# Tuning a minibinder against MutT

The target is the bacterial 8-oxo-dGTP pyrophosphatase MutT, of the NUDIX family, and the binder is a 77-residue minibinder. All structures and outcomes here come from computational prediction, with nothing measured at the bench.

Target sequence: MDVIERNVVRAVVLDQHDCVLLFHTRDPHYPELGTWWELPGGGIEPGETYREAVVRELAEETGIRITAEQVGTPSWRRRATFRYRGHRRINNEVVVLVRLPTAGPEVVGDSRVEFEDEDYFDHRWYPVAEVLASTEQFYPRQLPGLLGPFLAGEEIDEPYEEWS

Starting design: MKLTRKEIIEKLAKEFPEFFEEVMKRFGLKSPEEVFMFLSGKYIPNPDDVDFSGWSLKRIYYFLKFTARLIERELNQ

A model of the two together, with the target as the first chain:
């Protein structure tokens, strides 16, 4: 059995109105998981710092252009596992804060078109208070409980999550 | 060991006293109970239907804190 381990960045992109960017998504290979709201992010490429990966992933997924200096330190670390096309993936994830000085812009994710169109339904600039009160499914699953401490600057070592 | 809503409010006010005092002053509220009901009602129309004992105290605190910020921003528009 093959296990594929990846290093991944996730971004909490917070706008001037205390709204966080989330994507409504699914996995069509595992429909029993339903749908969920997910933080933007992706794999760190060889030779890339986590800051460079965040800059690249945001541009690709959202069209939002930031500099590496706008990327916060990775104060939230987590490990998650899930099945993917008959293999097991393990993500070593770091979560960083990106503060925008404006209202969240219209998201344009044209670089996501090829593979992720079947997975991606929509995006939302989600009020933080609403996330904390929500009964929706999120990735990270613990987002309603951990977003507040994260935004307050707490260091978070999240327990291992078995997503699927 | 389930905490009642009254017990949760008492624990929150003890652990985060400056927050509750600030909200009472800002919005003319007279008790931590009024703060809790005022803020939680923004997103939870009937707080009696929600079992807050399943939430950590920090989750409840941050929910109230960010709700207060949202309401304050709306009033300043």
């Amino acid at each position: 059995m093959d296990v594929i381990e990846r290093n991944v960045v996730r971004a909490v992109v917070l706008d001037q109105h205390d709204c966080v960017l989330l994507f409504h998504t699914r996995d069509p290979h595992y429909p029993e998981l339903g749908t969920w709201w997910e933080l933007p992010g992706g794999g760190i490429e060889p030779g890339e710092t986590y800051r460079e990966a965040v800059v690249r992933e945001l541009a690709e997924e959202t069209g939002i252009r930031i500099t590496a200096e706008q990327v916060g330190t990775p104060s939230w670390r987590r490990r998650a596992t899930f099945r993917y096309r008959g293999h097991r993936r393990i993500n070593n994830e770091v979560v960083v804060l990106v503060r925008l000085p404006t209202a969240g812009p219209e998201v344009v994710g044209d670089s996501r078109v090829e593979f992720e169109d079947e997975d991606y339904f929509d995006h939302r600039w989600y009020p933080v208070a609403e996330v904390l009160a929500s009964t929706e499914q999120f990735y990270p699953r613990q987002l309603p409980g951990l977003l507040g401490p994260f935004l307050a600057g707490e260091e978070i070592d999240e327990p291992y999550e078995e997503w699927s | 060991m389930k905490l009642t809503r009254k017990e949760i409010i008492e624990k929150l006010a003890k652990e985060f006293p400056e927050f509750f005092e600030e909200v009472m002053k800002r919005f003319g509220l007279k008790s931590p109970e009024e703060v809790f009901m005022f803020l939680s009602g923004k997103y939870i129309p009937n707080p009696d239907d929600v079992d807050f004992s399943g939430w950590s105290l920090k989750r409840i605190y941050y929910f109230l804190k960010f709700t207060a910020r949202l309401i304050e921003r709306e009033l300043n528009q």

The binder lays its fourth helix across a largely helical patch of the target. In the middle, binder Phe63 covers target Ala129, Leu132 and Ala133, Phe66 meets target Asp18, Val128, Ala129 and Leu151, and Tyr62 lies over target Gly148, Pro149 and Ala152. Binder Arg59 hydrogen-bonds to the backbone of target Leu132 and rests against target Pro144 and Gly145.

At the edges, binder Lys58 pairs with target Glu154, Arg69 and Arg73 pair with target Asp18, and Arg73 also engages target His17. From outside this helix, binder Tyr43 touches target Ala129 and Glu130, and Trp55 touches target Ala133.

Every swap is in the binder, and each mutant is built on and compared with the incumbent, the best design so far.

## Mutant 1

With leucine in place of Tyr62 and tryptophan in place of Phe63, predicted binding is far weaker. Leu62 still reaches target Gly148 and Pro149 but loses Ala152. Trp63 keeps the old contacts and adds a hydrogen bond to the backbone of target Ala129. Lost coverage or extra bulk could be responsible, and the starting design stays.

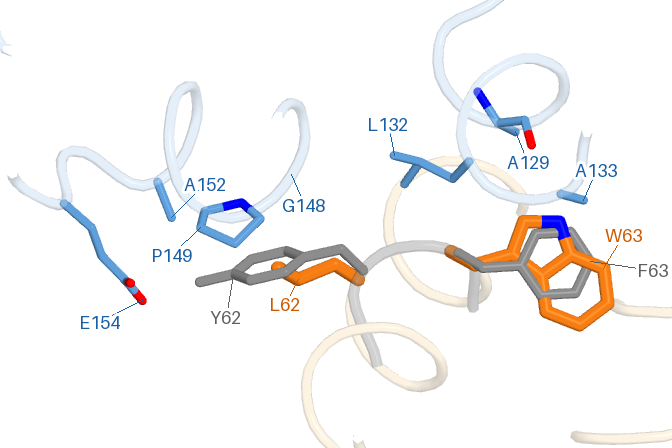
Leucine in place of Tyr62 and tryptophan in place of Phe63 near target Ala129, Leu132, Gly148 and Pro149, with old side chains gray, new ones orange and target residues blue. The close-ups each come from a single predicted structure, whose polar contacts are dashed; only those that persist from model to model count as bonds in the text.

## Mutant 2

Alanine in place of Lys58 and valine in place of Phe66 give a mutant predicted to bind far worse. It has no reliable placement on the target. Alanine cannot form the salt bridge to target Glu154, and valine is probably too short to span target Val128 and Leu151 as the ring does.

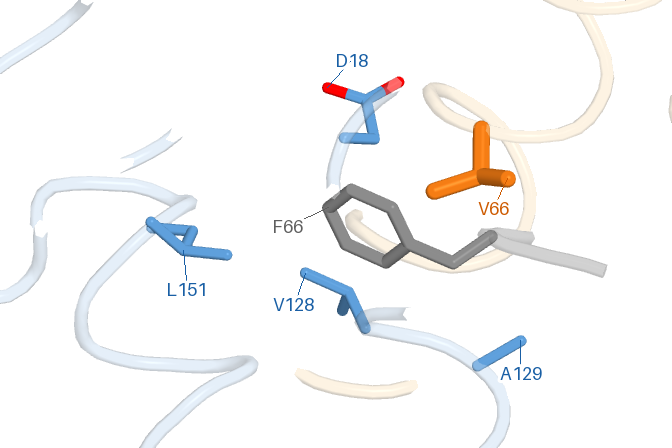
Valine in place of Phe66, with target Asp18, Val128, Ala129 and Leu151.

## Mutant 3

Isoleucine in place of Arg59, together with tyrosine in place of Phe66, makes predicted binding much weaker. The docking is too uncertain to read contacts from. Isoleucine has no side-chain donor for the backbone of target Leu132, while tyrosine keeps the ring and adds a hydroxyl. This pair alone cannot separate their effects.

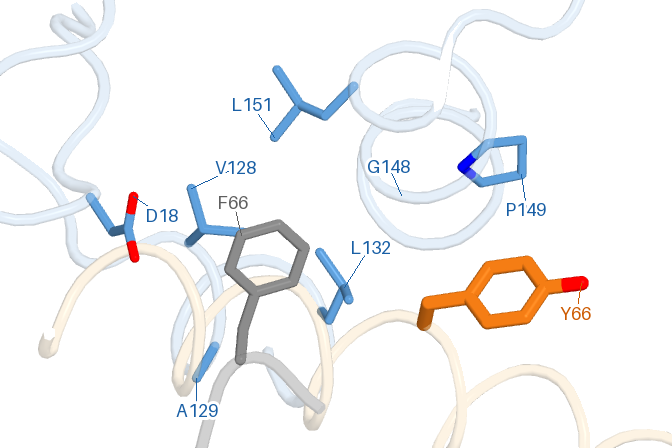
Tyrosine in place of Phe66, laid onto the earlier design's pose near target Asp18, Val128, Ala129 and Leu151.

## Mutant 4

This mutant has tryptophan in place of Tyr62 and glutamate in place of Asn76, and is predicted to bind worse. Trp62 touches target Gly148 and Ala152 but misses Pro149, so a larger ring need not cover more of this patch. Position 76 makes no lasting target contact with either side chain.

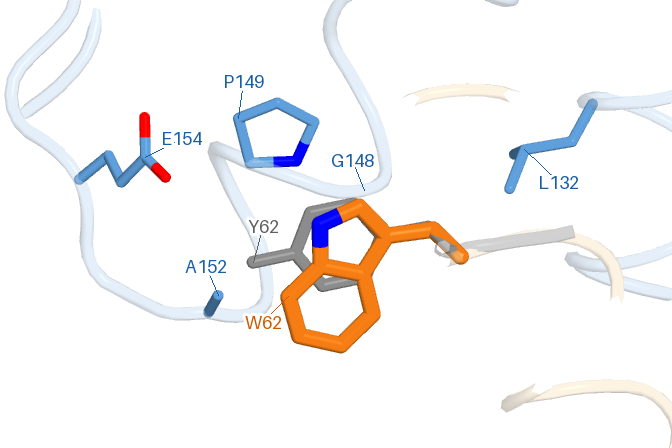
Tryptophan in place of Tyr62, with target Gly148, Pro149 and Ala152.

## Mutant 5

With lysine in place of Arg26 and tyrosine in place of Phe66, predicted binding is stronger, and this mutant becomes the incumbent. Position 26, in the second helix, stays off the interface. Tyr66 meets the same target residues as phenylalanine: Asp18, Val128, Ala129 and Leu151. A ring with a polar tip may suit a greasy site with an acidic rim, but these contacts do not explain the gain, and neither swap is isolated. Tyrosine is evidently tolerated, which points to Ile59 as the likely trouble in mutant 3.

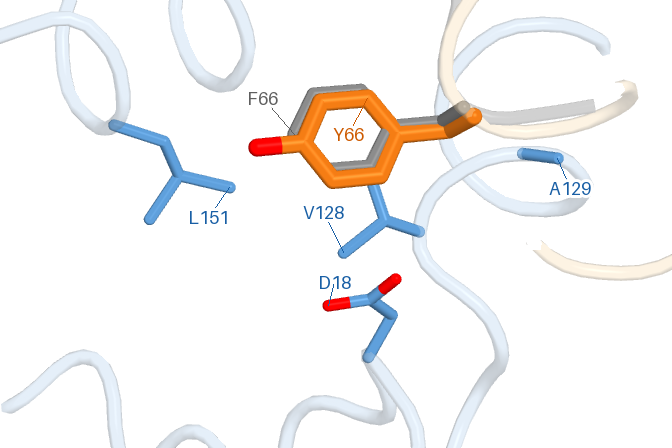
Tyrosine in place of Phe66, beside target Asp18, Val128, Ala129 and Leu151.

## Mutant 6

Threonine in place of Tyr62 and asparagine in place of Arg73 leave predicted binding far weaker. Thr62 touches target Leu132 and Gly148 but gives up Pro149 and Ala152. Asn73 only grazes target His17, where the incumbent's arginine makes a hydrogen bond. New contacts elsewhere, including binder Ile44 against target Ala133, apparently cannot make up for the shorter side chains.

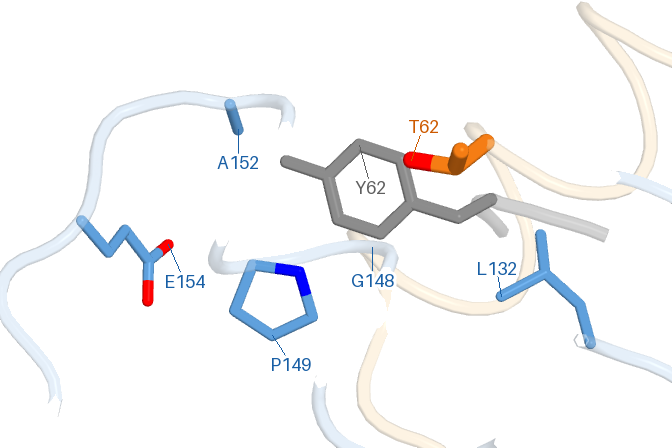
Threonine in place of Tyr62, with target Leu132, Gly148, Pro149 and Ala152.

## Mutant 7

Carrying lysine in place of both Arg69 and Arg73, the binder is predicted to bind much worse. The contacts offer little explanation: Lys69 keeps the salt bridge to target Asp18, and Lys73 keeps its hold on target His17 while adding a hydrogen bond to the backbone of target Gln16. Arginine's broad, flat guanidinium group may provide something that charge alone does not.

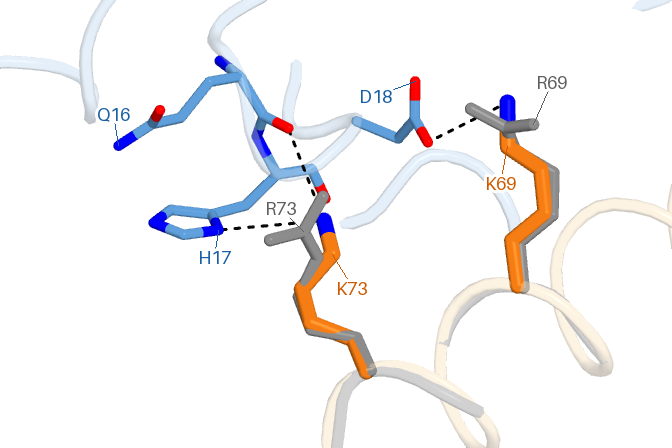
Lysine in place of Arg69 and of Arg73, near target Gln16, His17 and Asp18.

## Mutant 8

Predicted binding is far weaker with leucine in place of Arg59 and glutamine in place of Arg73. No dependable pose emerges. Leucine cannot reproduce the hydrogen bond to target Leu132, and glutamine offers target His17 a shorter, uncharged partner. Either loss could matter.

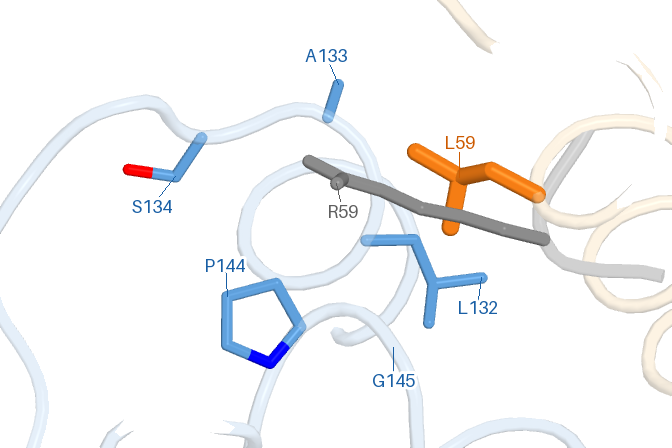
Leucine in place of Arg59, with target Leu132, Pro144 and Gly145.

## Mutant 9

Tryptophan in place of Phe63 and arginine in place of Tyr66 yield a mutant predicted to bind far worse. Its position on the target is unresolved. The swaps plausibly disturb the nonpolar center, adding bulk over target Leu132 and Ala133 and bringing a charge toward target Val128 and Leu151.

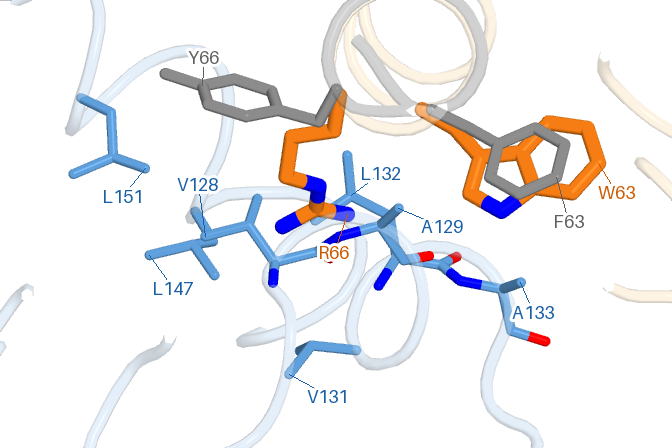
Arginine in place of Tyr66 and tryptophan in place of Phe63, laid onto the earlier design's pose near target Val128, Ala129, Leu132 and Leu151.

## Mutant 10

With glutamate in place of Tyr62 and tryptophan in place of Tyr66, predicted binding is much weaker. Glu62 retains only target Gly148, and its charge seems a poor match for that nonpolar patch. Trp66 keeps the tyrosine's contacts and also reaches target Leu132, so the visible loss is at position 62, though the tryptophan may contribute.

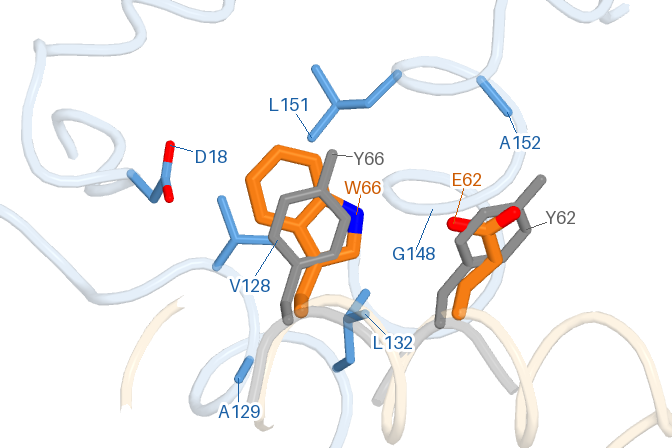
Tryptophan in place of Tyr66 and glutamate in place of Tyr62, with target Val128, Leu132, Gly148 and Leu151.

## Mutant 11

The mutant with leucine in place of Phe63 and aspartate in place of Arg69 is predicted to bind worse. Leu63 keeps target Leu132 and Ala133 and also touches Ala129, and binder Arg59 gains a hydrogen bond to the backbone of target Ser134. Asp69, however, puts a negative charge beside target Asp18 where there was a salt bridge. Repulsion is the likeliest cause.

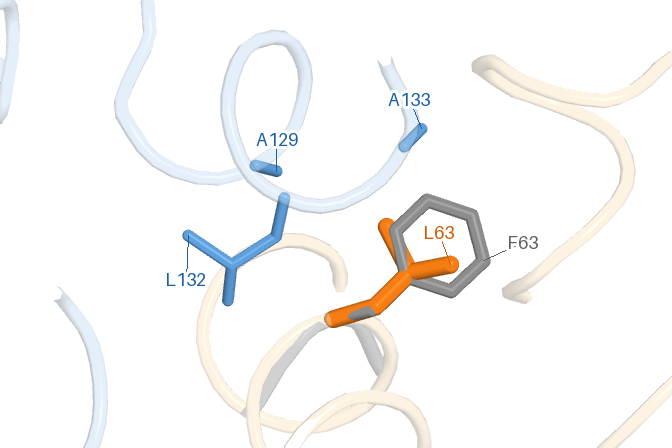
Leucine in place of Phe63, with target Ala129, Leu132 and Ala133.

## Mutant 12

Aspartate in place of Arg59 and glutamine in place of Thr67 make predicted binding far weaker. The binder finds no convincing placement. Thr67 only brushes target Ala129 in the incumbent, so suspicion falls mainly on the short, acidic Asp59, which cannot donate arginine's hydrogen bond to target Leu132.

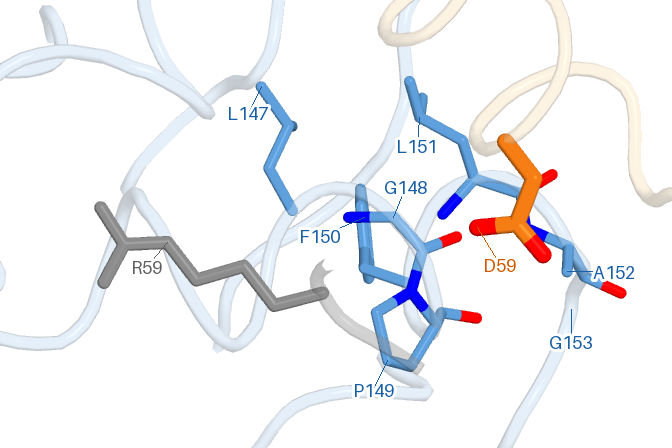
Aspartate in place of Arg59, laid onto the earlier design's pose near target Gly148, Pro149 and Ala152.

## Mutant 13

With isoleucine in place of Met24 and alanine in place of Leu70, the binder is predicted to bind better, and it takes over as the incumbent. Neither position, in the second and fourth helices respectively, holds a steady target contact before or after. Binder Ile44, in a loop, now rests against target Ala133. The swaps may adjust the binder's own packing, but that is an inference, and mutant 6 gains the same contact without coming out ahead.

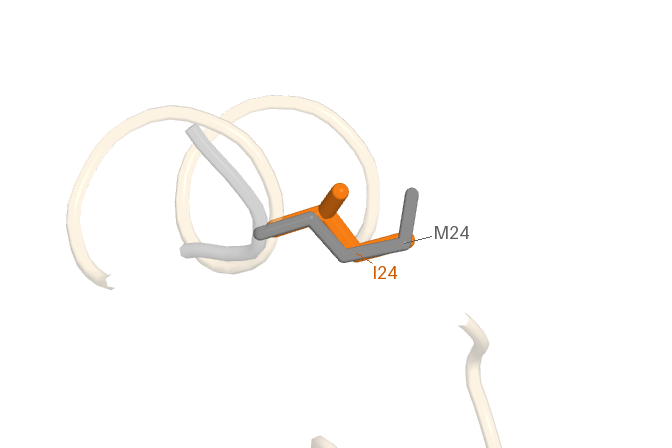
Isoleucine in place of Met24, with no target residue near enough to draw.

## Mutant 14

Threonine in place of Arg59 and serine in place of Tyr62 give weaker predicted binding. The binder adopts a different pose, with Thr59 against target Ile156 and hydrogen-bonded to the backbone of Asp157, and Ser62 hydrogen-bonded to target Glu154. These small polar residues find new partners but leave behind the target surface around Pro144 and Pro149.

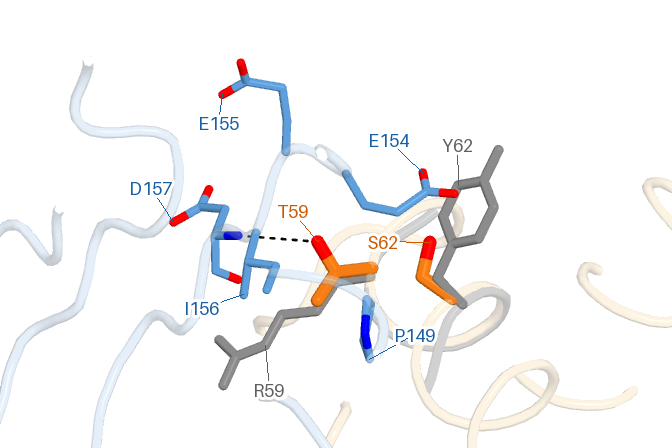
Threonine in place of Arg59 and serine in place of Tyr62 near target Glu154, Ile156 and Asp157, with the old binder laid onto the new pose.

## Mutant 15

With alanine in place of both Pro32 and Asp49, predicted binding is essentially unchanged. Neither position, one in the third helix and one in a loop, has a persistent target contact before or after, which fits the neutral outcome. The swaps are not kept.

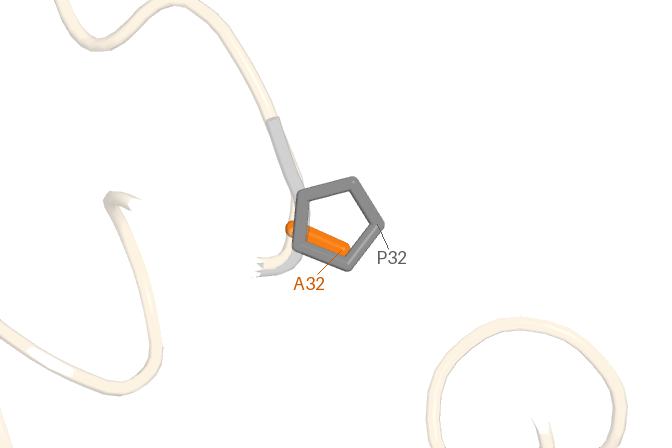
Alanine in place of Pro32, with no target residue close enough to show.

## Mutant 16

Tryptophan in place of Tyr62 and glycine in place of Tyr66 produce a mutant predicted to bind much worse. Its docking is unreliable. Glycine removes the ring that covers target Val128, Ala129 and Leu151 and may also loosen the helix, while Trp62 already belongs to an unfavorable pair in mutant 4.

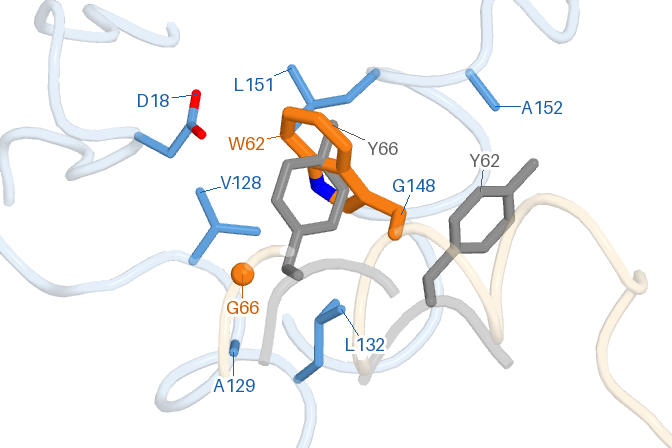
Tryptophan in place of Tyr62 and glycine in place of Tyr66, with target Val128, Ala129, Gly148 and Leu151.

## Mutant 17

Predicted binding is far weaker with alanine in place of Arg59 and tryptophan in place of Phe63. Ala59 loses steady contact with the target altogether. Trp63 stays on target Ala129 and Ala133 but no longer reaches Leu132. Both positions thus let go of target Leu132, which may account for the drop.

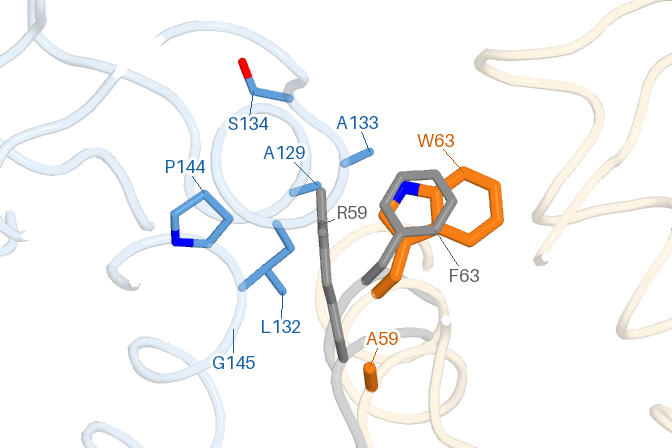
Tryptophan in place of Phe63 and alanine in place of Arg59, with target Ala129, Leu132, Ala133 and Pro144.

## Mutant 18

With isoleucine in place of Tyr43 and arginine in place of Tyr62, the binder is predicted to bind far worse. No trustworthy pose is found. The swaps remove the rings that lie on target Ala129 and Glu130 and on target Gly148, Pro149 and Ala152, surfaces that a branched chain and a flexible cation probably cover less well.

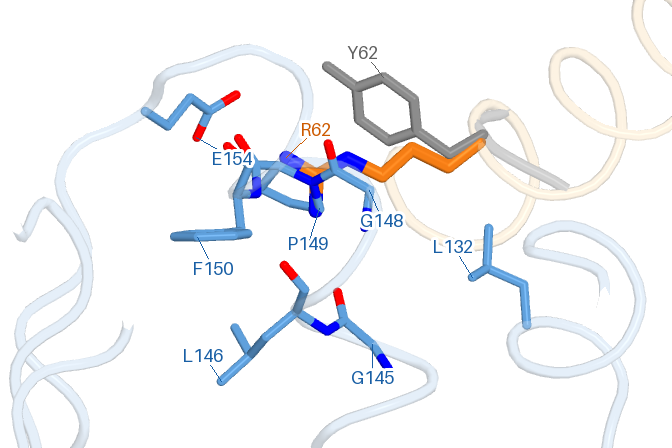
Arginine in place of Tyr62, laid onto the earlier design's pose near target Gly148, Pro149 and Glu154.

## The final design

The best design overall is mutant 13, with lysine in place of Arg26, tyrosine in place of Phe66, isoleucine in place of Met24 and alanine in place of Leu70. It is predicted to bind far better than the start, through a confidently modelled interface.

Final sequence: MKLTRKEIIEKLAKEFPEFFEEVIKKFGLKSPEEVFMFLSGKYIPNPDDVDFSGWSLKRIYYFLKYTARAIERELNQ

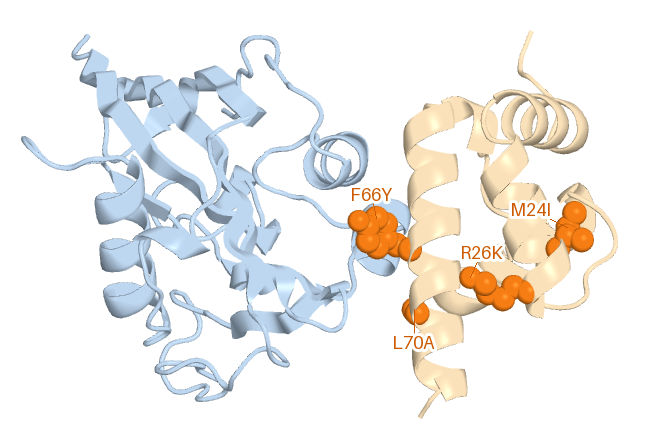
The whole final complex, with the target pale blue, the binder pale orange and side chains that differ from the start as orange spheres.

## What this target wants

The predictions favor a binder helix that lays aromatic rings on the target's small, nonpolar residues: tyrosine at position 62 over target Gly148, Pro149 and Ala152, phenylalanine at 63 over target Ala129, Leu132 and Ala133, and tyrosine or phenylalanine at 66 against target Val128 and Leu151. Binder Tyr43, Ile44 and Trp55 extend this cover.

Around that center they favor long, basic side chains: Arg59 for the backbone of target Leu132, Arg69 and Arg73 for target Asp18 and His17, and Lys58 for target Glu154. Every mutant that replaces Arg59 or Tyr62 has weaker predicted binding, although swaps always come in pairs, so individual roles remain inferred.

The predictions discourage small or charged residues at the aromatic positions, tryptophan as added bulk there, an acid beside target Asp18, and trading the Arg69 and Arg73 pair for lysines. The predicted gains come from keeping the interface chemistry nearly intact while changing residues that mostly lie outside it.